The target is a DUF1071 domain-containing protein from Bacillota, and the sequence used here may cover just one domain of it.

Target sequence: MAENQKSVFDTLNAINLEKKLKQKNKLNYIPWASAWGIVKHYYPDATFHVYEQTIDESGTKRPWFDDGRTGWVKVSVTIGDDMLTETLAIMNYKNEAVTADKITSCDANKAIKRCLAKALALHGLGLYVYEGEDIPDDEKKINEIQEMIAPLMKKKCALSDSAKAQVEKLCKEAEKSVFPEIEDEYITGNPKKINDVEVLETLYKKLLSVRK

Starting minibinder, 93 residues: SSRRERNRRLSRAFVKVAERLRARFRREGLHLSPEGRRLYEMAERIREEFREVYARGESPERPLQAFMDMLNEAAEYFGRKYYRLSQYLKDMA

The site centres on the target's stretch from Glu175 to Asp196, where Phe179, Ile182 and Tyr186 lie among acidic residues such as Glu181 and Glu183. The starting binder meets this stretch with helices 1 and 4, and also reaches target Pro31 and Tyr93. All structures and outcomes here are computed predictions, and none has been checked by experiment. Each candidate is compared with the parent sequence, meaning the best design up to that point.

## Candidate 1: R84Y/Y88R

The R84Y/Y88R variant is predicted to bind more tightly than the parent sequence. Both positions are on binder helix 4. At 84, tyrosine keeps arginine's packing against target Phe179 and Asn195, gives up the salt bridge to Asp196 and the bond to the Asn195 backbone, and hydrogen bonds to Glu139. At 88, arginine turns a hydrogen bond with target Glu175 into a salt bridge, while still lying against Phe179, Ile182 and Lys193 and bonding to the Tyr186 backbone.

Arginine plausibly suits this spot because its long stem can pack while its tip pairs with the acid. However, the binder also shifts, and neither change is tested alone. Both are carried forward.

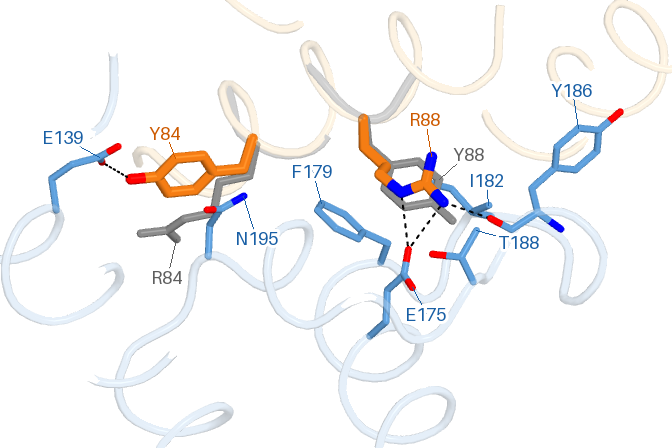
R84Y/Y88R near target Glu139, Glu175 and Phe179, with the old binder laid onto the new pose, old side chains in gray, new ones in orange and target residues in blue. Throughout, dashed lines are the polar contacts of just the one model drawn; only those that persist from model to model count as bonds in the text.

## Candidate 2: A13F

Predicted binding after A13F is worse than that of the parent sequence. On binder helix 1, both alanine and phenylalanine rest against target Tyr186. With the larger ring, binder Leu10 and Val17 lose their target contacts, while new ones form farther along the helix. The bulk probably disturbs how the helix sits, and alanine stays.

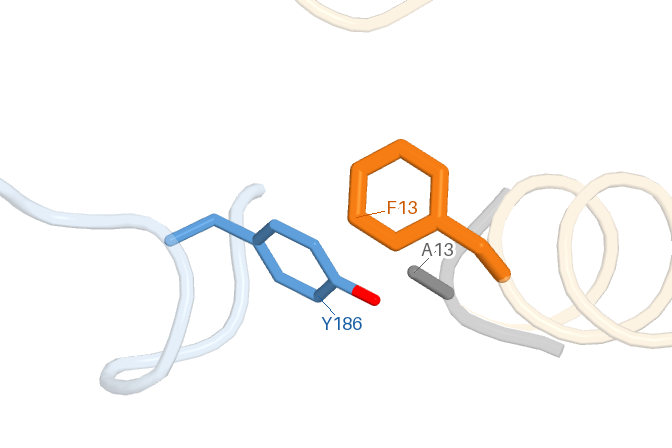
A13F beside target Tyr186.

## Candidate 3: V17R

With V17R in place, the target is expected to be engaged far worse than by the parent sequence. Binder Val17, on helix 1, sits against target Glu181 and Ile182. Although arginine might seem a match for the glutamate, the variant yields no reliable pose. A long, charged side chain probably fits poorly in this close packing, so valine is kept.

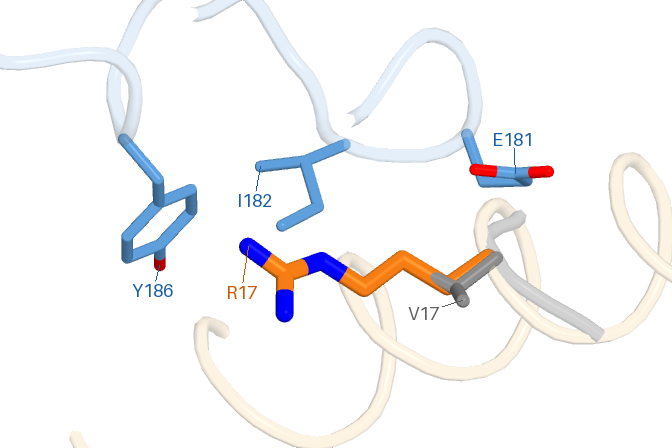
V17R laid onto the parent's pose, with target Glu181, Ile182 and Tyr186.

## Candidate 4: L10K/R20Y

Benchmarked against the parent sequence, L10K/R20Y ranks lower for predicted binding. On binder helix 1, Leu10 packs against target Tyr186, which lysine only grazes. Tyrosine at 20 lies against target Pro180 and Glu181, but lacks arginine's salt bridge to Glu183 and hydrogen bond to the Glu181 backbone. The pose moves, and either change could be responsible. Neither is kept.

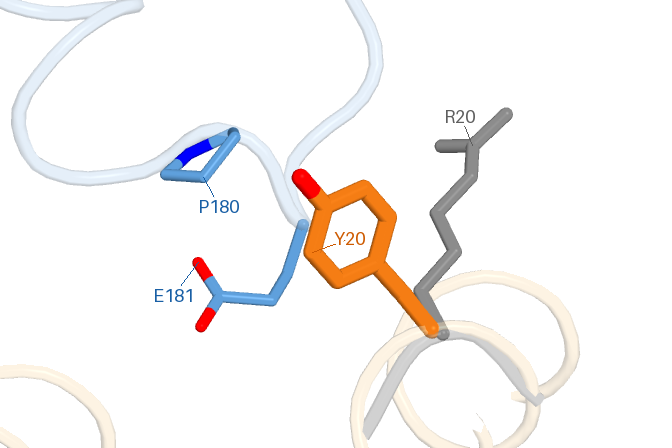
R20Y with target Pro180 and Glu181, the old binder laid onto the new pose.

## Candidate 5: R24V

Given R24V, the model expects greatly diminished binding. Binder Arg24, on helix 1, forms a salt bridge with target Glu181, and the valine variant cannot be placed with confidence. Valine cannot make that bridge, but without a pose the contacts do not establish why the drop is so large. Arginine stays.

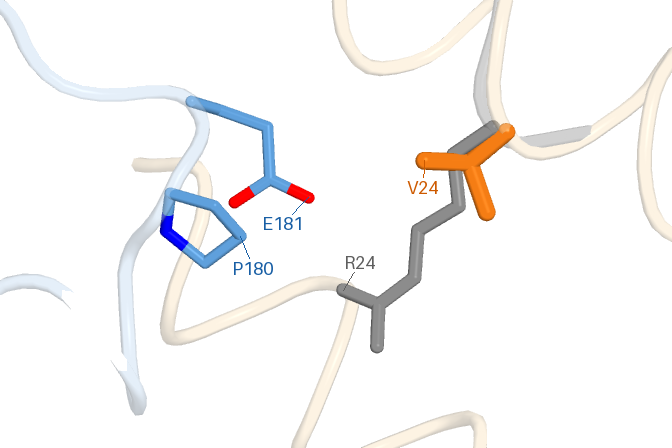
R24V laid onto the parent's pose, with target Pro180 and Glu181.

## Candidate 6: R24D

The short version for R24D: likely no change in predicted binding. Aspartate loses the bridge to target Glu181 and finds no lasting partner. The binder shifts, and its Tyr84 loses the hydrogen bond to target Glu139. The bridge therefore looks dispensable, and its loss alone cannot explain the valine result. The change is not adopted.

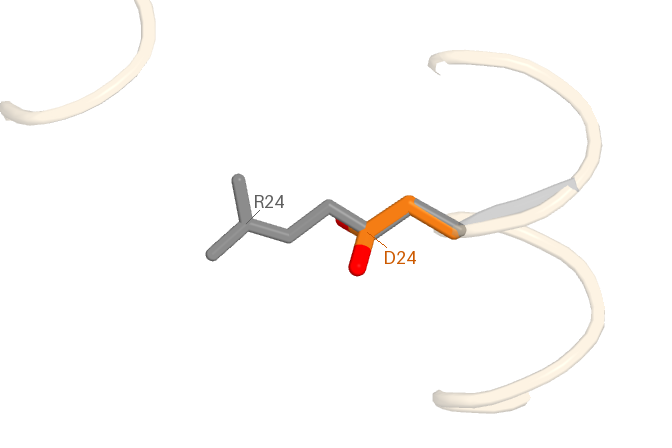
R24D with the old binder laid onto the new pose and no target residue near enough to draw.

## Candidate 7: L85K

Taken alone, L85K is predicted to leave binding far weaker than in the parent sequence. Binder Leu85, on helix 4, covers target Phe179 and Ile182, whereas the lysine variant has no dependable pose. The likely cause is the cost of burying a charge against two nonpolar side chains. Leucine remains.

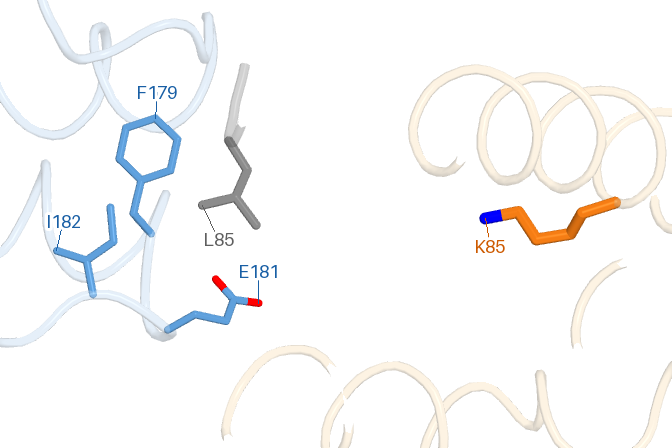
L85K laid onto the parent's pose, with target Phe179, Glu181 and Ile182.

## Candidate 8: L10I/K16M

Modelled binding after L10I/K16M is worse than that of the parent sequence. Isoleucine at binder position 10 does not hold leucine's contact with target Tyr186, which suggests that shape matters as well as hydrophobicity. Methionine at 16 only brushes target Glu183, where lysine packs and forms a salt bridge. The pose shifts, and binder Val17 and Met92 come away from target Ile182. The two helix 1 changes cannot be separated, and both are dropped.

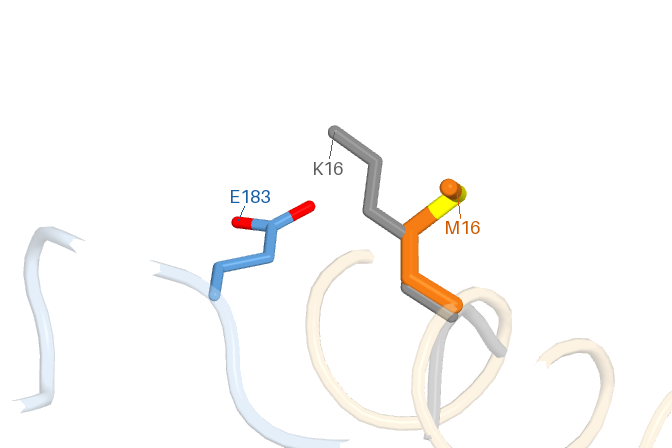
K16M with target Glu183, the old binder laid onto the new pose.

## Candidate 9: Y84F

With Y84F in place, the target is predicted to be engaged about as well as by the parent sequence. Removing the hydroxyl removes the hydrogen bond to target Glu139, but the ring still meets Phe179 and Asn195 in a shifted pose. Ring packing thus seems to matter more than that bond. Tyrosine is retained.

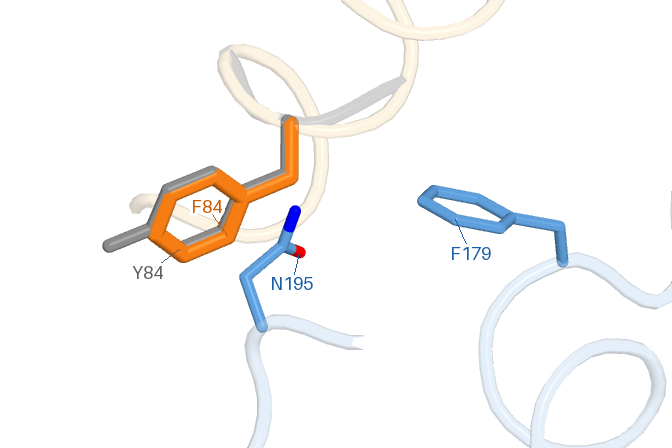
Y84F with target Phe179 and Asn195, the old binder laid onto the new pose.

## Candidate 10: F67L

Set against the parent sequence, F67L ranks higher for computed binding. Neither residue at this position on binder helix 3 keeps contact with the target. The pose shifts, and binder Leu85 gains packing against target Glu181. A smaller side chain may let the helices settle differently, though the contacts do not show the cause. F67L is carried forward.

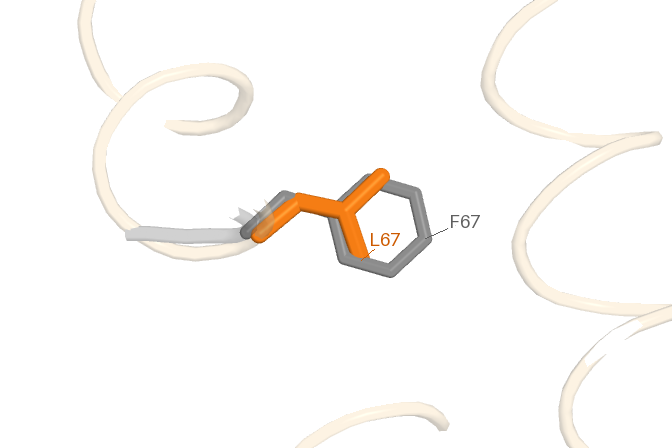
F67L with the old binder laid onto the new pose and no target residue within drawing range.

## Candidate 11: Y84R/R88Y

Given Y84R/R88Y, the model expects diminished binding. This restores the starting pair on binder helix 4. Arg84 regains its salt bridge with target Asp196 but does not pack against Phe179, and binder Tyr88 offers target Glu175 a hydrogen bond in place of a salt bridge. As the binder moves, its Val17 and Leu89 leave target Ile182. The result agrees with candidate 1, again for the pair only, so binder Tyr84 and Arg88 stay.

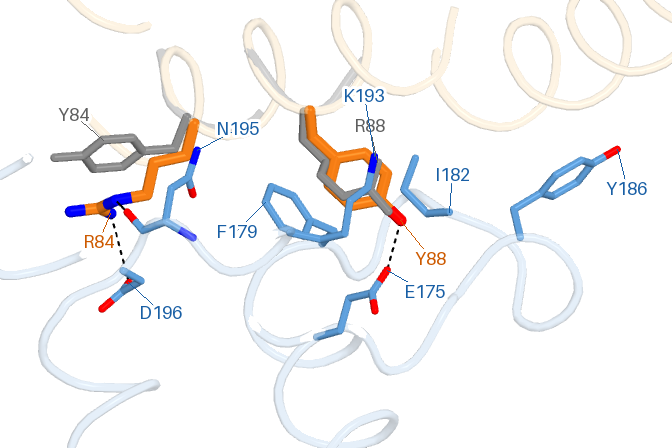
Y84R/R88Y with target Glu175, Phe179, Asn195 and Asp196, the old binder laid onto the new pose.

## Candidate 12: E76H

In short, E76H likely leaves predicted binding unchanged. The pose moves, but in this comparison neither glutamate nor histidine on binder helix 3 holds a consistent target contact, which may explain the tolerance. Glutamate is kept.

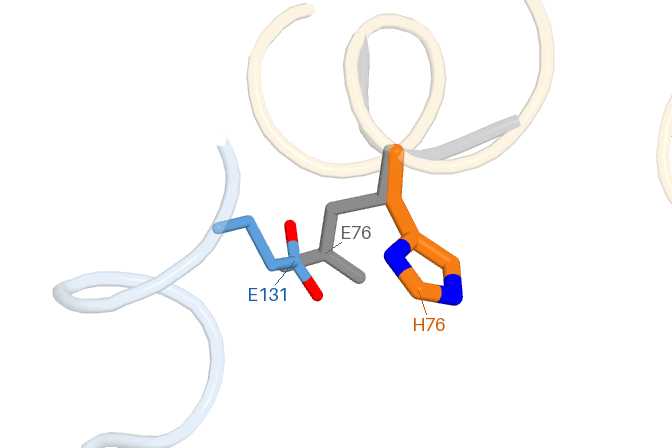
E76H with target Glu131, the old binder laid onto the new pose.

## Candidate 13: E48D

Taken alone, the E48D variant is expected to bind about as tightly as the parent sequence. The change shortens a side chain on binder helix 2 while preserving its charge, and neither version steadily touches the target. It is not carried forward.

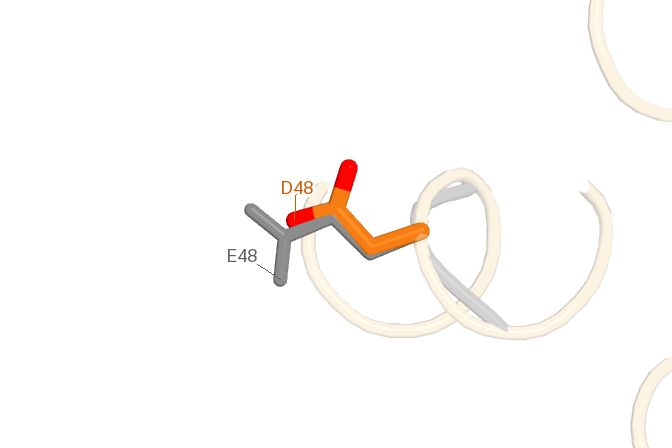
E48D with the old binder laid onto the new pose and no target residue close enough to show.

## Candidate 14: R24D/Y77F

Predicted binding after R24D/Y77F is worse than that of the parent sequence. Binder Asp24 now sits near target Glu181, replacing a salt bridge with two like charges, and binder Val17 loses target Ile182. Position 77, on binder helix 3, has no stable target contact either way. Repulsion may contribute, but R24D alone is neutral in an earlier parent and Y77F is never isolated, so the cause stays open. Both are dropped.

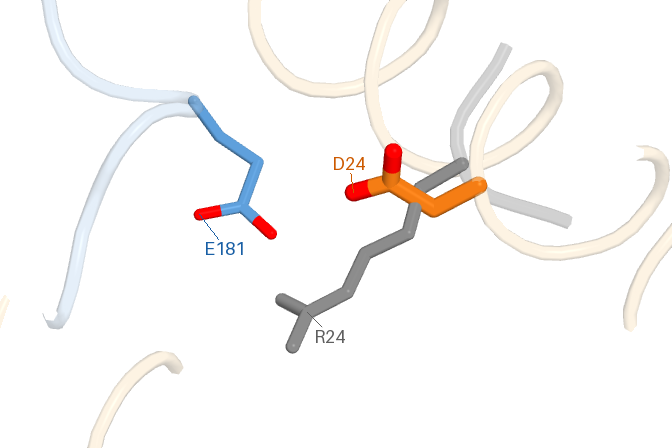
R24D beside target Glu181.

## Candidate 15: K16N/M92D

With K16N/M92D in place, modelled engagement of the target is far worse than with the parent sequence. In the parent, binder Lys16 lies against target Glu183, and binder Met92, on helix 4, against target Ile182 and Tyr186. No trustworthy pose emerges for the variant. Aspartate probably suits that nonpolar surface poorly, and asparagine has neither lysine's reach nor its charge. Either could be at fault, and neither is kept.

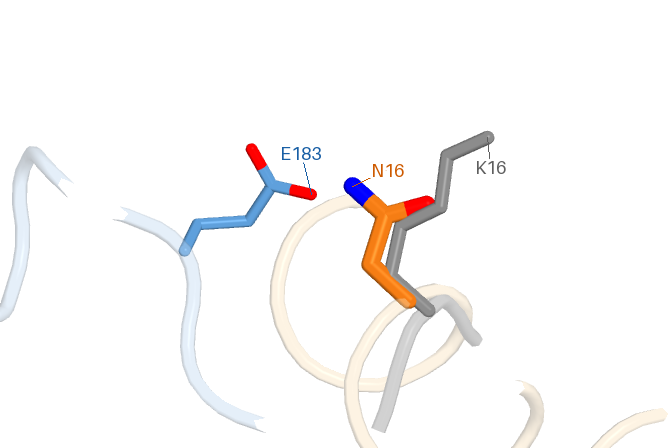
K16N laid onto the parent's pose, with target Glu183.

## Candidate 16: A93L

Benchmarked against the parent sequence, A93L ranks higher for predicted binding. This is the binder's C-terminal residue, just past helix 4, and it makes no sustained target contact as alanine or leucine. Binder Leu85 loses its packing against target Glu181, which does not explain the gain. A93L is kept.

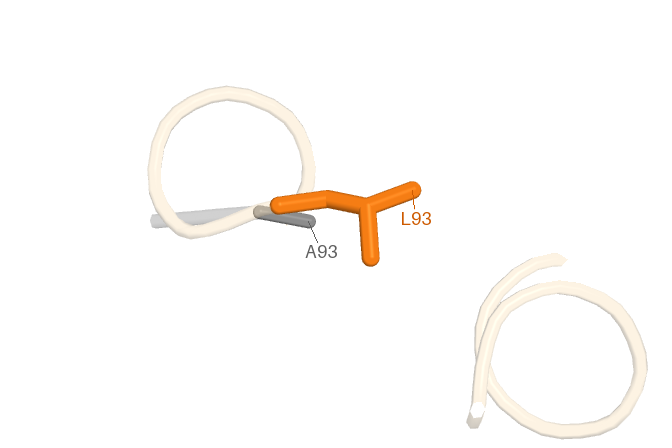
A93L with the old binder laid onto the new pose and no target residue near enough to draw.

## The resulting design

The best design is candidate 16, which carries F67L/R84Y/Y88R/A93L. It is predicted to bind far better than the start, and its interface is modelled with confidence.

Final sequence: SSRRERNRRLSRAFVKVAERLRARFRREGLHLSPEGRRLYEMAERIREEFREVYARGESPERPLQALMDMLNEAAEYFGRKYYYLSQRLKDML

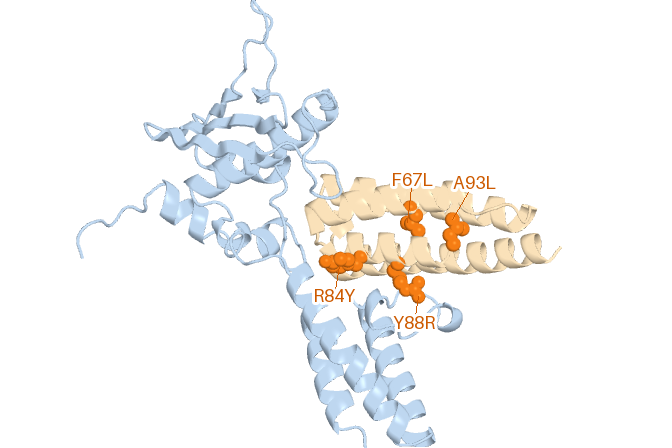
The whole final complex, with the target in pale blue, the binder in pale orange and side chains that differ from the start as orange spheres.

## What the predictions favor

The predictions favor nonpolar cover over target Phe179, Ile182 and Tyr186. Binder helix 4 supplies it through Leu85, Leu89 and Met92, and helix 1 through Leu10, a small Ala13 and a compact Val17. They also favor an aromatic ring at binder position 84, either tyrosine or phenylalanine, together with an arginine at 88 that reaches target Glu175.

Beside this patch, binder Lys16 and Arg20 pair with target Glu183. Positive charge looks worth keeping at both, although each is only changed alongside another residue. Leucines at binder positions 67 and 93 help without steady target contact. Binder Glu76 meets target Tyr93 and Lys110 in the final model, yet histidine is tolerated there in an earlier parent.

The predictions argue most strongly against arginine at binder position 17, lysine at 85, valine at 24 and the K16N/M92D pair. They also disfavor a bulky ring at 13 and a return to the starting pair at 84 and 88.